# Shaping a minibinder against a Campylobacter DUF1643 protein

How does a small helical protein grip a patch of modest, weakly polar side chains bordered by charges? That was the problem posed by this site on a DUF1643 domain-containing protein from an unclassified Campylobacter. Burying nonpolar surface can pay well, but polar groups buried alongside it need partners to replace the water they lose.

The target sequence: MDNQIKQDAIFSKDRKYRYVLTRIWDESKPMVAFVGLNPSIADENTTDKTISRCTNLAKFWGYGGFYMLNLFAMVSMCPTIICTADDPIGNENDQFIIEYSDKVDKVICMWGDKGRFNERGAQVYKMLKNKYCLKLNKSGEPSHTRGLGGNPEPIKF

The starting binder, 65 residues in three helices: QRPRFESEAEFRAYAREALARFIERFRARNGGEPTEEYYDSEEEEPLFFYLEDALKAFRKRRARQ

Co-folded model of the target and the binder:
């Protein structure tokens, strides 16, 4: 069997923002989207802890690939960068969120409690249709994958 | 006491300084640059929410004026 993986990413020209990261291993199966807080170090050729976790979850659920989207498109290993920037969202981020979330079977929200910054989580929530989370935090924000073991099933969000 | 800002640009400058001190704390203890593991630690989250609370306080004060 051919174990092809299509690996792609859409960045701003200066690569300060990552709008979409794509992973596909089986084109005969449907796609899922994830919405995180902000991108870390993964790009078209490299992975990180979150992208690796999302890959395993999407495979477990029976999907053939996923798109990774983010509330804030600004690339950083440190989420506090969001507080420091004039524009942590990125000019094209909303249009990519809408376009790619419309192409998938489910949208899995996992941006965590920091998603409340500047009401961004609520703003994106309103853009998304057919949305789920893995766990709902006490705050009402969808949990990120860190600290979630096993293979949780998406729940309606 | 919460810092006082006259603008959101001043908040962002304060946030940049606070992040710089957070990073410098790591460098002083460990002699190198922070890794993803450090930012996944419990130390970053208090900084984020401290800054968020400061911004909210500024906006609430501004809205009353």
């Amino acid at each position: 069997m051919d174990n092809q993986i299509k690996q792609d990413a859409i960045f701003s020209k200066d690569r300060k923002y990552r709008y979409v990261l794509t992973r596909i291993w089986d084109e005969s199966k449907p796609m899922v989207a994830f919405v995180g807080l902000n991108p870390s170090i993964a790009d078209e050729n490299t992975t990180d802890k979150t992208i690796s976790r999302c890959t395993n979850l999407a495979k477990f659920w029976g999907y053939g690939g996923f798109y990774m989207l983010n509330l804030f498109a600004m690339v950083s290993m440190c989420p506090t960068i969001i507080c420091t920037a004039d524009d942590p969202i990125g000019n094209e981020n909303d249009q990519f969120i809408i376009e790619y979330s419309d192409k998938v079977d489910k949208v899995i929200c996992m941006w965590g409690d920091k998603g409340r910054f500047n009401e961004r989580g609520a703003q994106v929530y309103k853009m998304l249709k057919n949305k789920y989370c893995l766990k709902l935090n006490k705050s009402g924000e969808p949990s990120h994958t860190r600290g979630l073991g096993g293979n949780p099933e998406p729940i309606k969000f | 006491q919460r810092p006082r800002f006259e603008s959101e640009a001043e908040f962002r400058a304060y946030a940049r300084e606070a992040l710089a001190r957070f990073i410098e704390r790591f460098r002083a203890r460990n002699g190198g640059e922070p890794t993803e593991e450090y930012y996944d630690s419990e130390e970053e989250e208090p900084l984020f929410f401290y800054l968020e609370d400061a911004l909210k306080a500024f906006r609430k004060r501004r809205a009353r004026q």

The site comprised mainly target residues M77 to D86, a stretch containing a short helix, with D113 to N118 and R146 nearby. Every structure and binding effect here was computed, and only experiments could confirm them. Each design changed the best binder so far, which we will call the parent sequence.

## 1. A15→Y

We begin in the binder's first helix, where A15 lay against target C83 and T84. By the model's reckoning, A15→Y was a far weaker binder than the parent sequence. The tyrosine also reached target T80, but binder E44 lost its salt bridge to target K114. The ring probably needed more room than this spot offered.

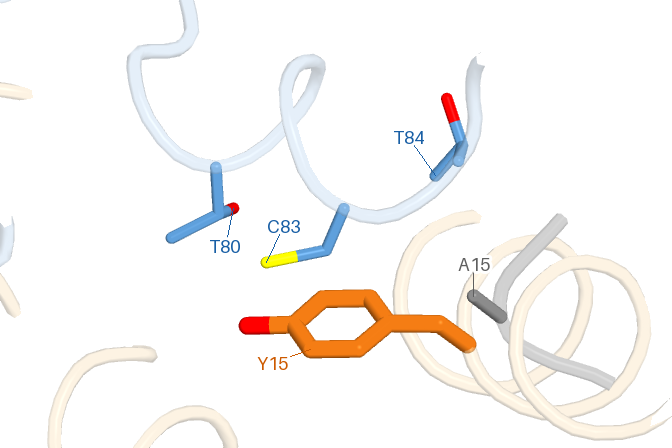
A15→Y beside target T80, C83 and T84, with the old side chain gray, the new one orange and target residues blue. Dashes in these pictures mark polar contacts in a single prediction; only those that persist from model to model count as bonds in the text.

## 2. L47→Y

In the third helix, L47 rested on target T80. Set against the parent sequence, L47→Y was predicted to bind much more weakly. The tyrosine only grazed T80, suggesting that a flat ring could not reproduce the fit of branched leucine.

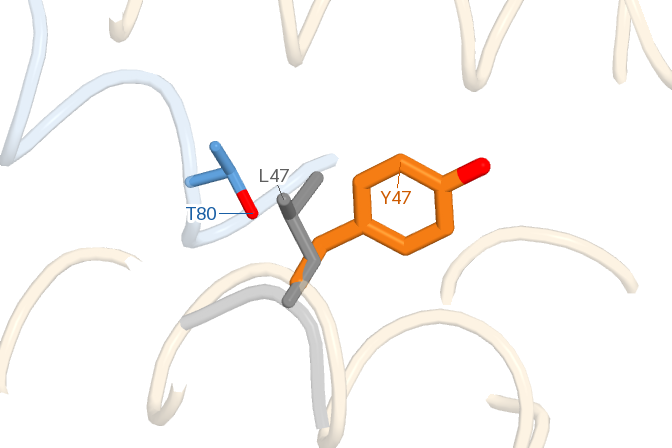
L47→Y beside target T80.

## 3. L47→R

The same leucine, still against target T80, next became arginine. Next to the parent sequence, this variant bound far worse in the model. Arginine found no lasting partner. Both replacements gave up close contact with T80, which probably favored a compact nonpolar neighbor.

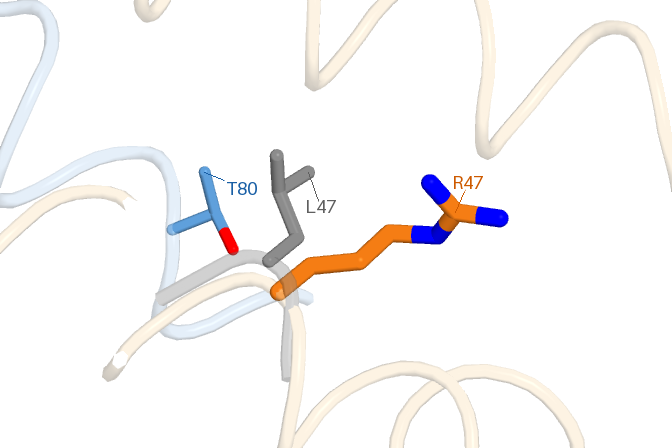
L47→R near target T80.

## 4. E36→D, E44→R and E52→Y

Binder E36 hydrogen-bonded to target S40. E44 hydrogen-bonded to the backbone and side chain of target T80 and paired with K114, while E52 lay along target R116 and F117, forming a salt bridge with the arginine. The prediction flagged this trio as probably looser than the parent sequence.

D36 touched target M77, and Y52 hydrogen-bonded to the backbone of target R116 and N118, but R44 held nothing steadily. The lost bonds at 44 were a plausible cause, though no change was isolated.

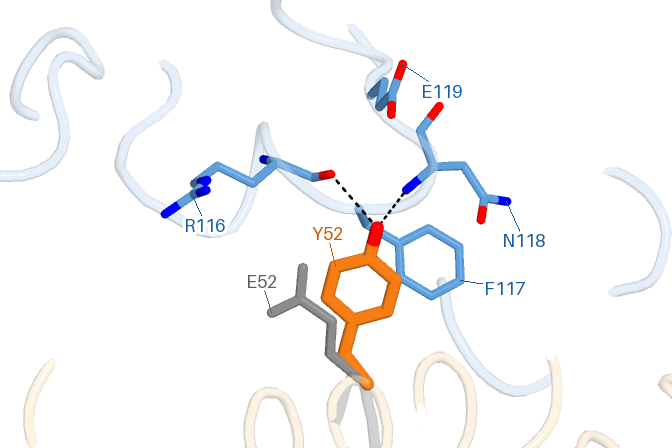
E52→Y with target R116, F117, N118 and E119.

## 5. D40→Q

In the second helix, D40 met target R146 through a salt bridge and a hydrogen bond from its own backbone. By the model's reckoning, D40→Q was a stronger binder, and it became the parent sequence.

Glutamine kept the backbone bond and added a hydrogen bond to the backbone of target M77. Elsewhere, binder E37 paired with target K49, while binder E52 lost its salt bridge. The longer, neutral amide may have gained more at M77 than the old ion pair supplied, since exposed salt bridges compete with water.

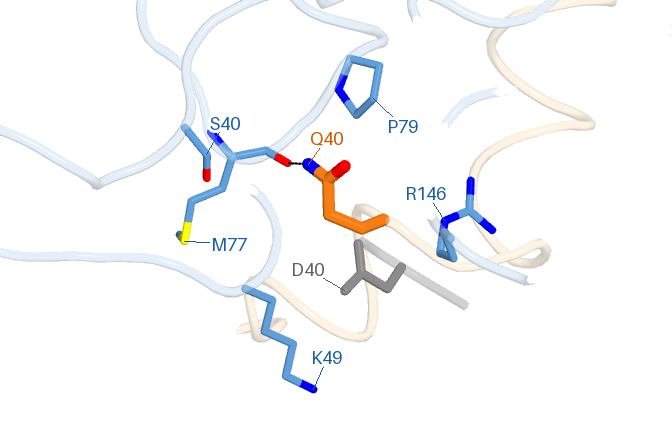
D40→Q with target S40, K49, M77, P79 and R146.

## 6. A15→L, Y39→G and Q40→M

Binder A15 sat against target C83 and T84, Y39 covered target M77 and C78, and Q40 bonded to M77 and R146. Set against the parent sequence, this variant was computed to be far weaker. L15 hardly reached T84, G39 lost its contacts, and M40 leaned on C78 without the hydrogen bonds. Any of these losses could have contributed, and glycine also tends to destabilize helices.

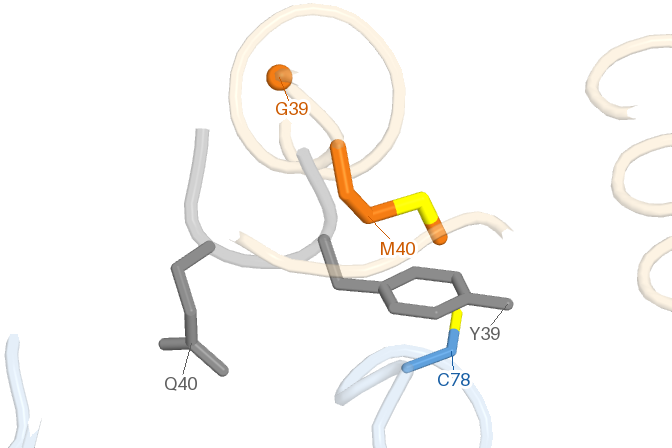
Q40→M and Y39→G near target C78, with the old binder laid onto the new pose.

## 7. Y39→L, P46→R and E52→H

Binder Y39 lay on target M77 and C78, P46 had no stable partner, and E52 now touched only target F117. Next to the parent sequence, this variant was predicted to bind better, and all three changes were carried forward.

Leucine retained the tyrosine's partners, histidine contacted both R116 and F117, and R46 stayed clear of the target. Removing a proline may have steadied the third helix, but we cannot divide the credit.

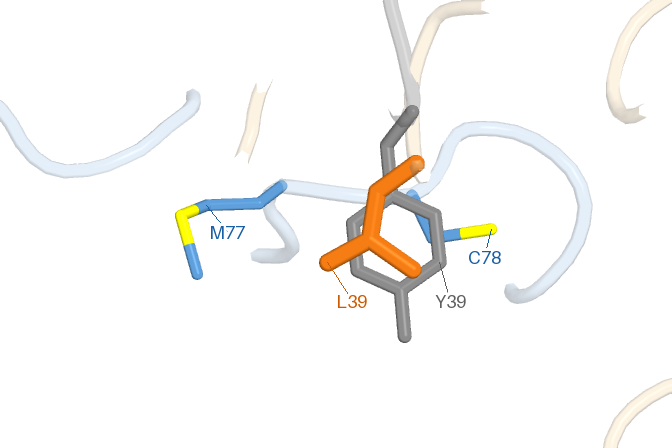
Y39→L against target M77 and C78.

## 8. R12→Y

In the first helix, R12 ran along target T84, A85 and D86, forming a salt bridge with the aspartate. The model flagged R12→Y as probably indistinguishable from the parent sequence, which stayed in place. Tyrosine covered the same residues without a charge, suggesting that the ion pair was dispensable if the surface remained covered.

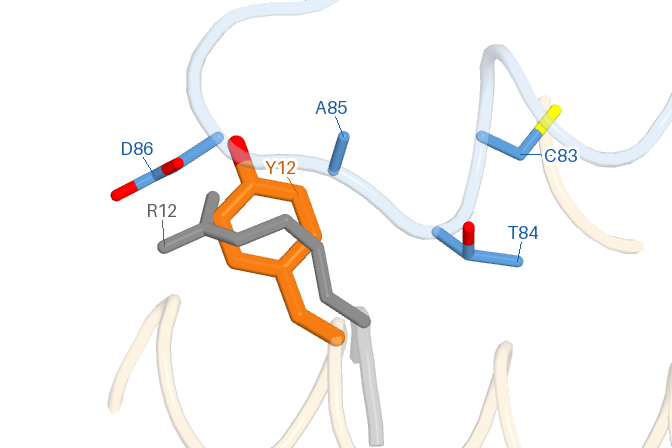
R12→Y with target C83, T84, A85 and D86.

## 9. F48→L

Binder F48 nestled among target P79, T80, I82, C83, K114 and F117. By the model's reckoning, F48→L was about as good a binder as the parent sequence, and was not adopted. Leucine kept all those partners except F117, so filling this hollow apparently did not require an aromatic ring.

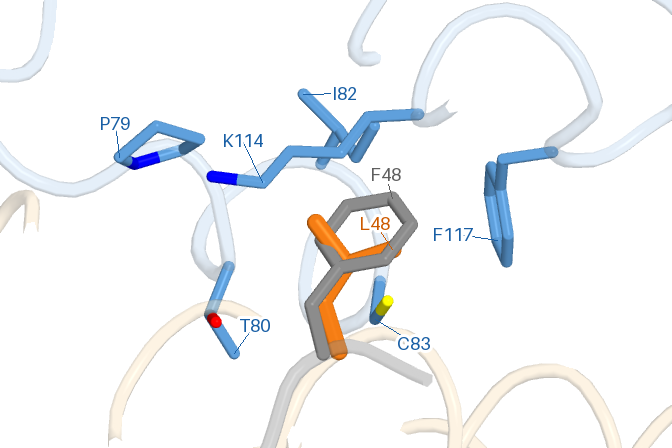
F48→L among target P79, T80, I82, C83, K114 and F117.

## 10. L19→E, L51→W and H52→Y

Binder L19 touched target T80, I81 and T84, L51 met target C83, and H52 lay along target R116 and F117. Set against the parent sequence, the variant was a much weaker binder in the model.

E19 kept only T80, and W51 made no persistent contact, although Y52 again bonded to the target backbone. Charge and bulk in place of the two leucines probably spoiled the fit around the target helix.

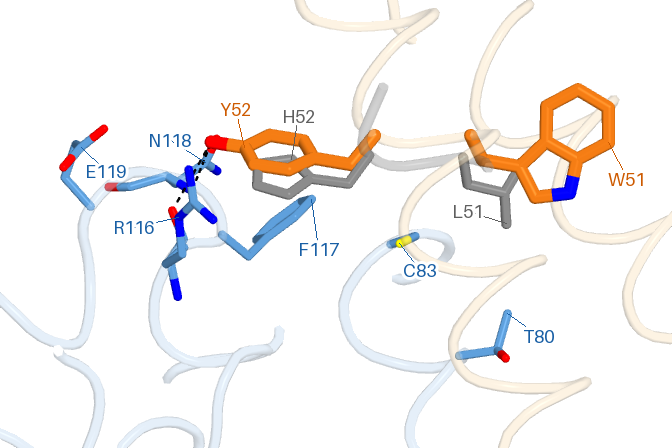
H52→Y and L51→W with target T80, C83 and R116 to E119.

## 11. E44→K

Binder E44 touched target P79, hydrogen-bonded to T80 and paired with K114. Next to the parent sequence, E44→K was expected to bind far worse. Lysine touched only target C78, and binder E45 took over the salt bridge. Lysine cannot accept hydrogen bonds, so it probably left T80 unsatisfied while bringing positive charge toward K114.

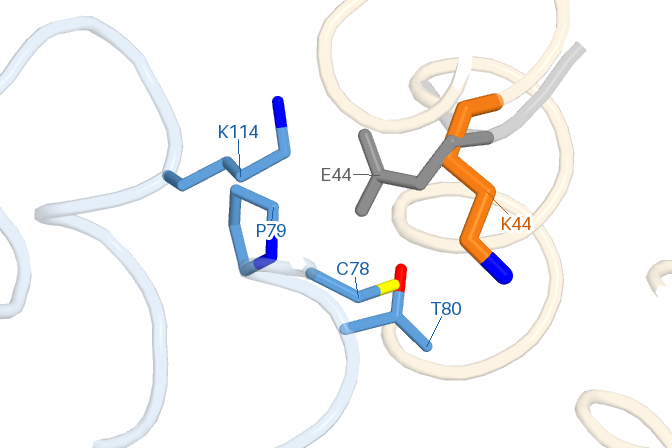
E44→K with target C78, P79, T80 and K114.

## 12. R2→P, F49→G and H52→D

Binder R2 sat in a loop without a regular partner, F49 contacted target D113 and K114, and H52 met target R116 and F117. The prediction put this variant roughly level with the parent sequence, which was retained.

Neither P2 nor G49 engaged the target, and D52 kept only F117. The ring at 49 seemed expendable, though a new salt bridge from binder E45 to target K114 may have compensated.

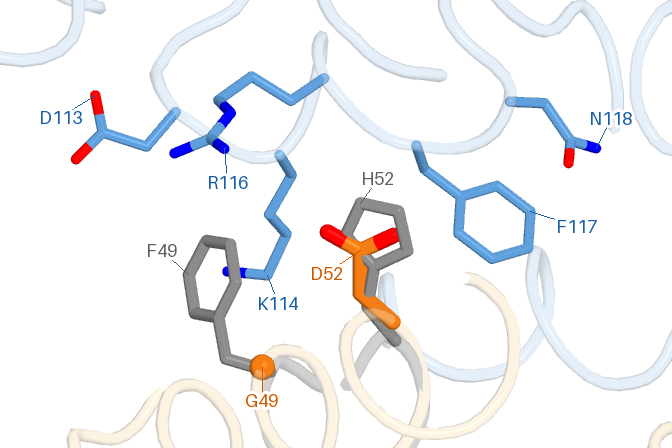
H52→D and F49→G with target D113, K114 and R116 to N118.

## 13. R12→E, F48→V and R59→N

Binder R12 paired with target D86, F48 filled the hollow between target P79 and F117, and R59 hydrogen-bonded to target N118. By the model's reckoning, this variant was far weaker than the parent sequence.

E12 and N59 only brushed their former partners, and valine lost P79, I82 and F117. An underfilled hollow and repulsion between E12 and D86 were both plausible causes.

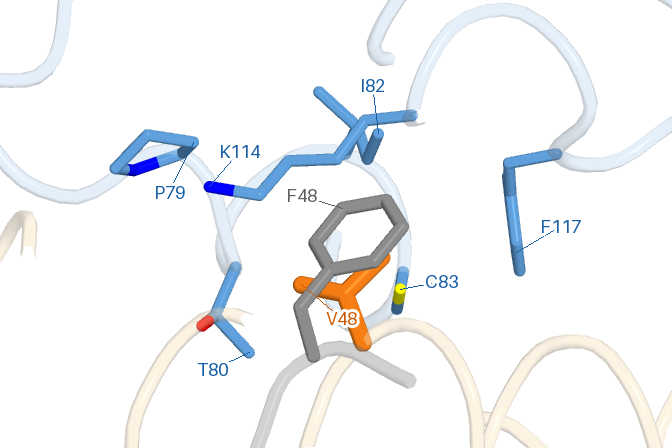
F48→V among target P79, T80, I82, C83, K114 and F117.

## 14. E44→Q

We return to binder E44, with its hydrogen bonds to target T80 and salt bridge to K114. Set against the parent sequence, E44→Q was predicted to be an equivalent binder, and glutamate stayed.

Glutamine preserved the T80 bonds, while binder E45 picked up K114. That same substitute salt bridge had accompanied lysine in design 11, so the hydrogen bonds probably explained the difference.

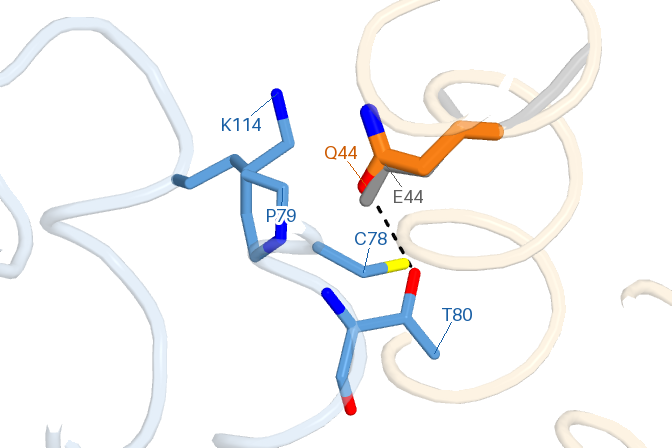
E44→Q with target C78, P79, T80 and K114.

## 15. L39→F

Binder L39 rested against target M77 and C78. Next to the parent sequence, L39→F bound about equally well in the model, and was not kept. Phenylalanine met the same sulfur-containing residues, as tyrosine had earlier, suggesting room for several hydrophobic shapes.

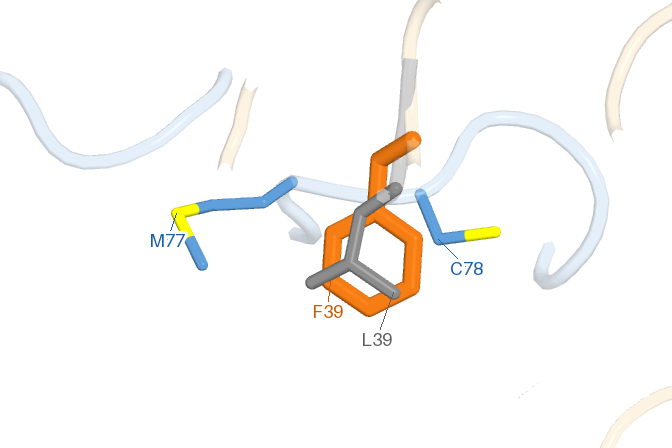
L39→F against target M77 and C78.

## 16. L51→I

Binder L51 touched target C83. The model flagged L51→I as probably no different from the parent sequence, so leucine remained. Isoleucine preserved the contact, as one might expect from a nonpolar side chain of the same size.

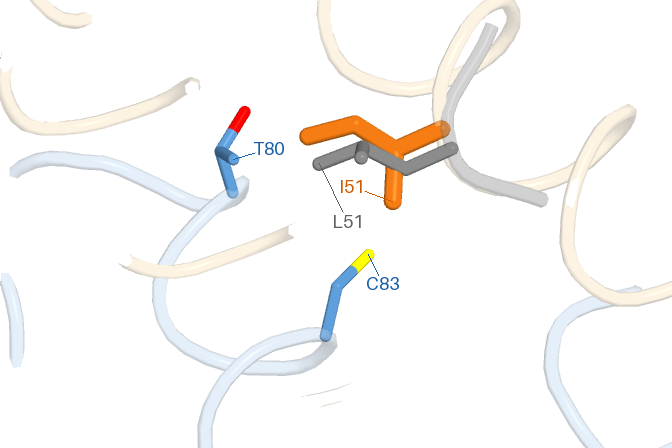
L51→I beside target T80 and C83.

## 17. F22→M, E44→K and F48→K

Binder F22 skimmed target C78, E44 bonded to target T80 and K114, and F48 occupied the neighboring hollow. By the model's reckoning, this variant was far weaker than the parent sequence.

The complex could not be placed reliably, leaving no contacts to interpret. E44→K alone had already brought a large predicted loss, and a lysine in the largely nonpolar hollow may have added to it.

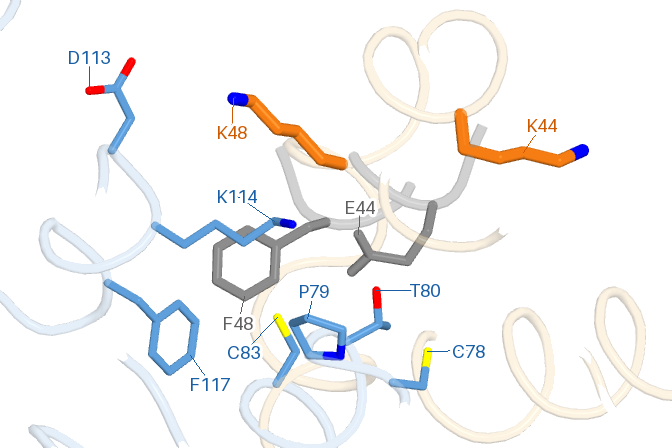
F48→K and E44→K near target T80, C83, K114 and F117, with the variant laid onto the earlier design's pose.

## 18. R12→Y, E45→L and F48→W

Binder R12 spanned target T84 to D86, E45 lay at the fringe of target K114, and F48 sat in its hollow. Set against the parent sequence, this variant was computed to bind much more weakly.

Y12 shifted to C83 and T84, L45 remained marginal, and tryptophan lost P79, T80 and I82. Because R12→Y alone had made little difference, suspicion fell on the oversized W48, though E45→L could have contributed.

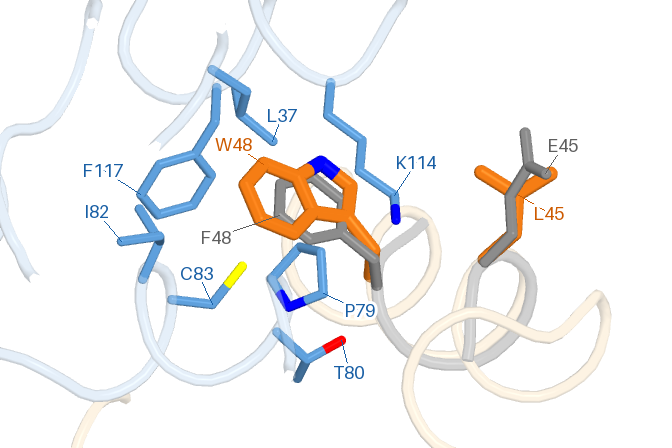
F48→W and E45→L with target P79, T80, I82, C83, K114 and F117.

## 19. H52→R

Binder H52 lay along target R116 and F117. Next to the parent sequence, H52→R was predicted to bind about equally well, and histidine stayed. Arginine kept F117 and formed a salt bridge with target E119, but approached the positive R116. The attraction and repulsion may have cancelled.

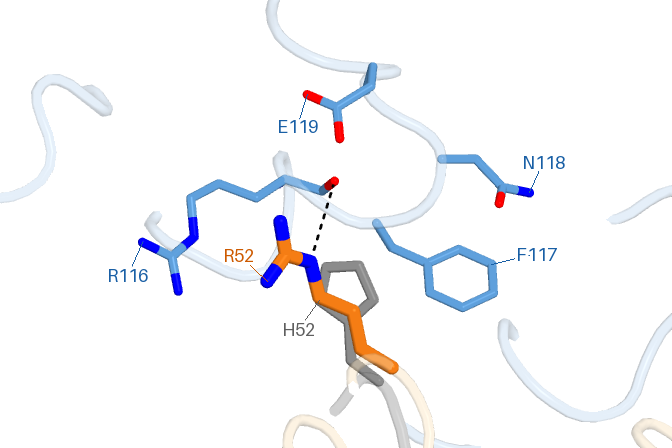
H52→R with target R116, F117, N118 and E119.

## What this target wants

The best binder was design 7, carrying Y39→L, D40→Q, P46→R and E52→H. It had a confidently modelled interface and was predicted to bind far better than the start.

Its sequence: QRPRFESEAEFRAYAREALARFIERFRARNGGEPTEEYLQSEEEERLFFYLHDALKAFRKRRARQ

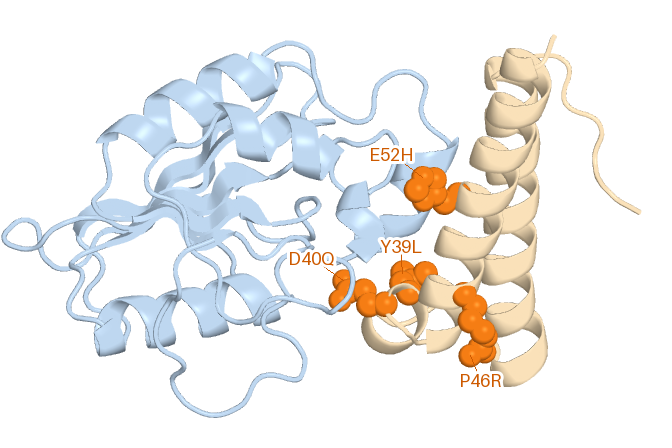
The final complex, with the target pale blue, the binder pale orange and side chains that differ from the start as orange spheres.

The predictions favor a close nonpolar fit around target T80, C83 and T84. On the binder, that means a small alanine at 15, leucine at 19 and 47, leucine or isoleucine at 51, and phenylalanine or leucine at 48. The evidence for 19 is less direct, since it was changed only in combination.

They also favor well-placed hydrogen bonds: glutamate or glutamine at binder position 44 for target T80, and glutamine at 40 for the backbone of target M77. The margins allow more freedom, with leucine or phenylalanine at binder position 39, arginine or tyrosine at 12, and histidine or arginine at 52. Binder F11, R16, L55 and R59 also meet the target, but were never varied individually.

The clearest things to avoid, by these predictions, are positive charge at binder position 44, a bulky residue at 15, and tyrosine or arginine at 47. Combined changes also caution against charge at 19 or 48, tryptophan at 48 or 51, and a side chain as small as valine at 48.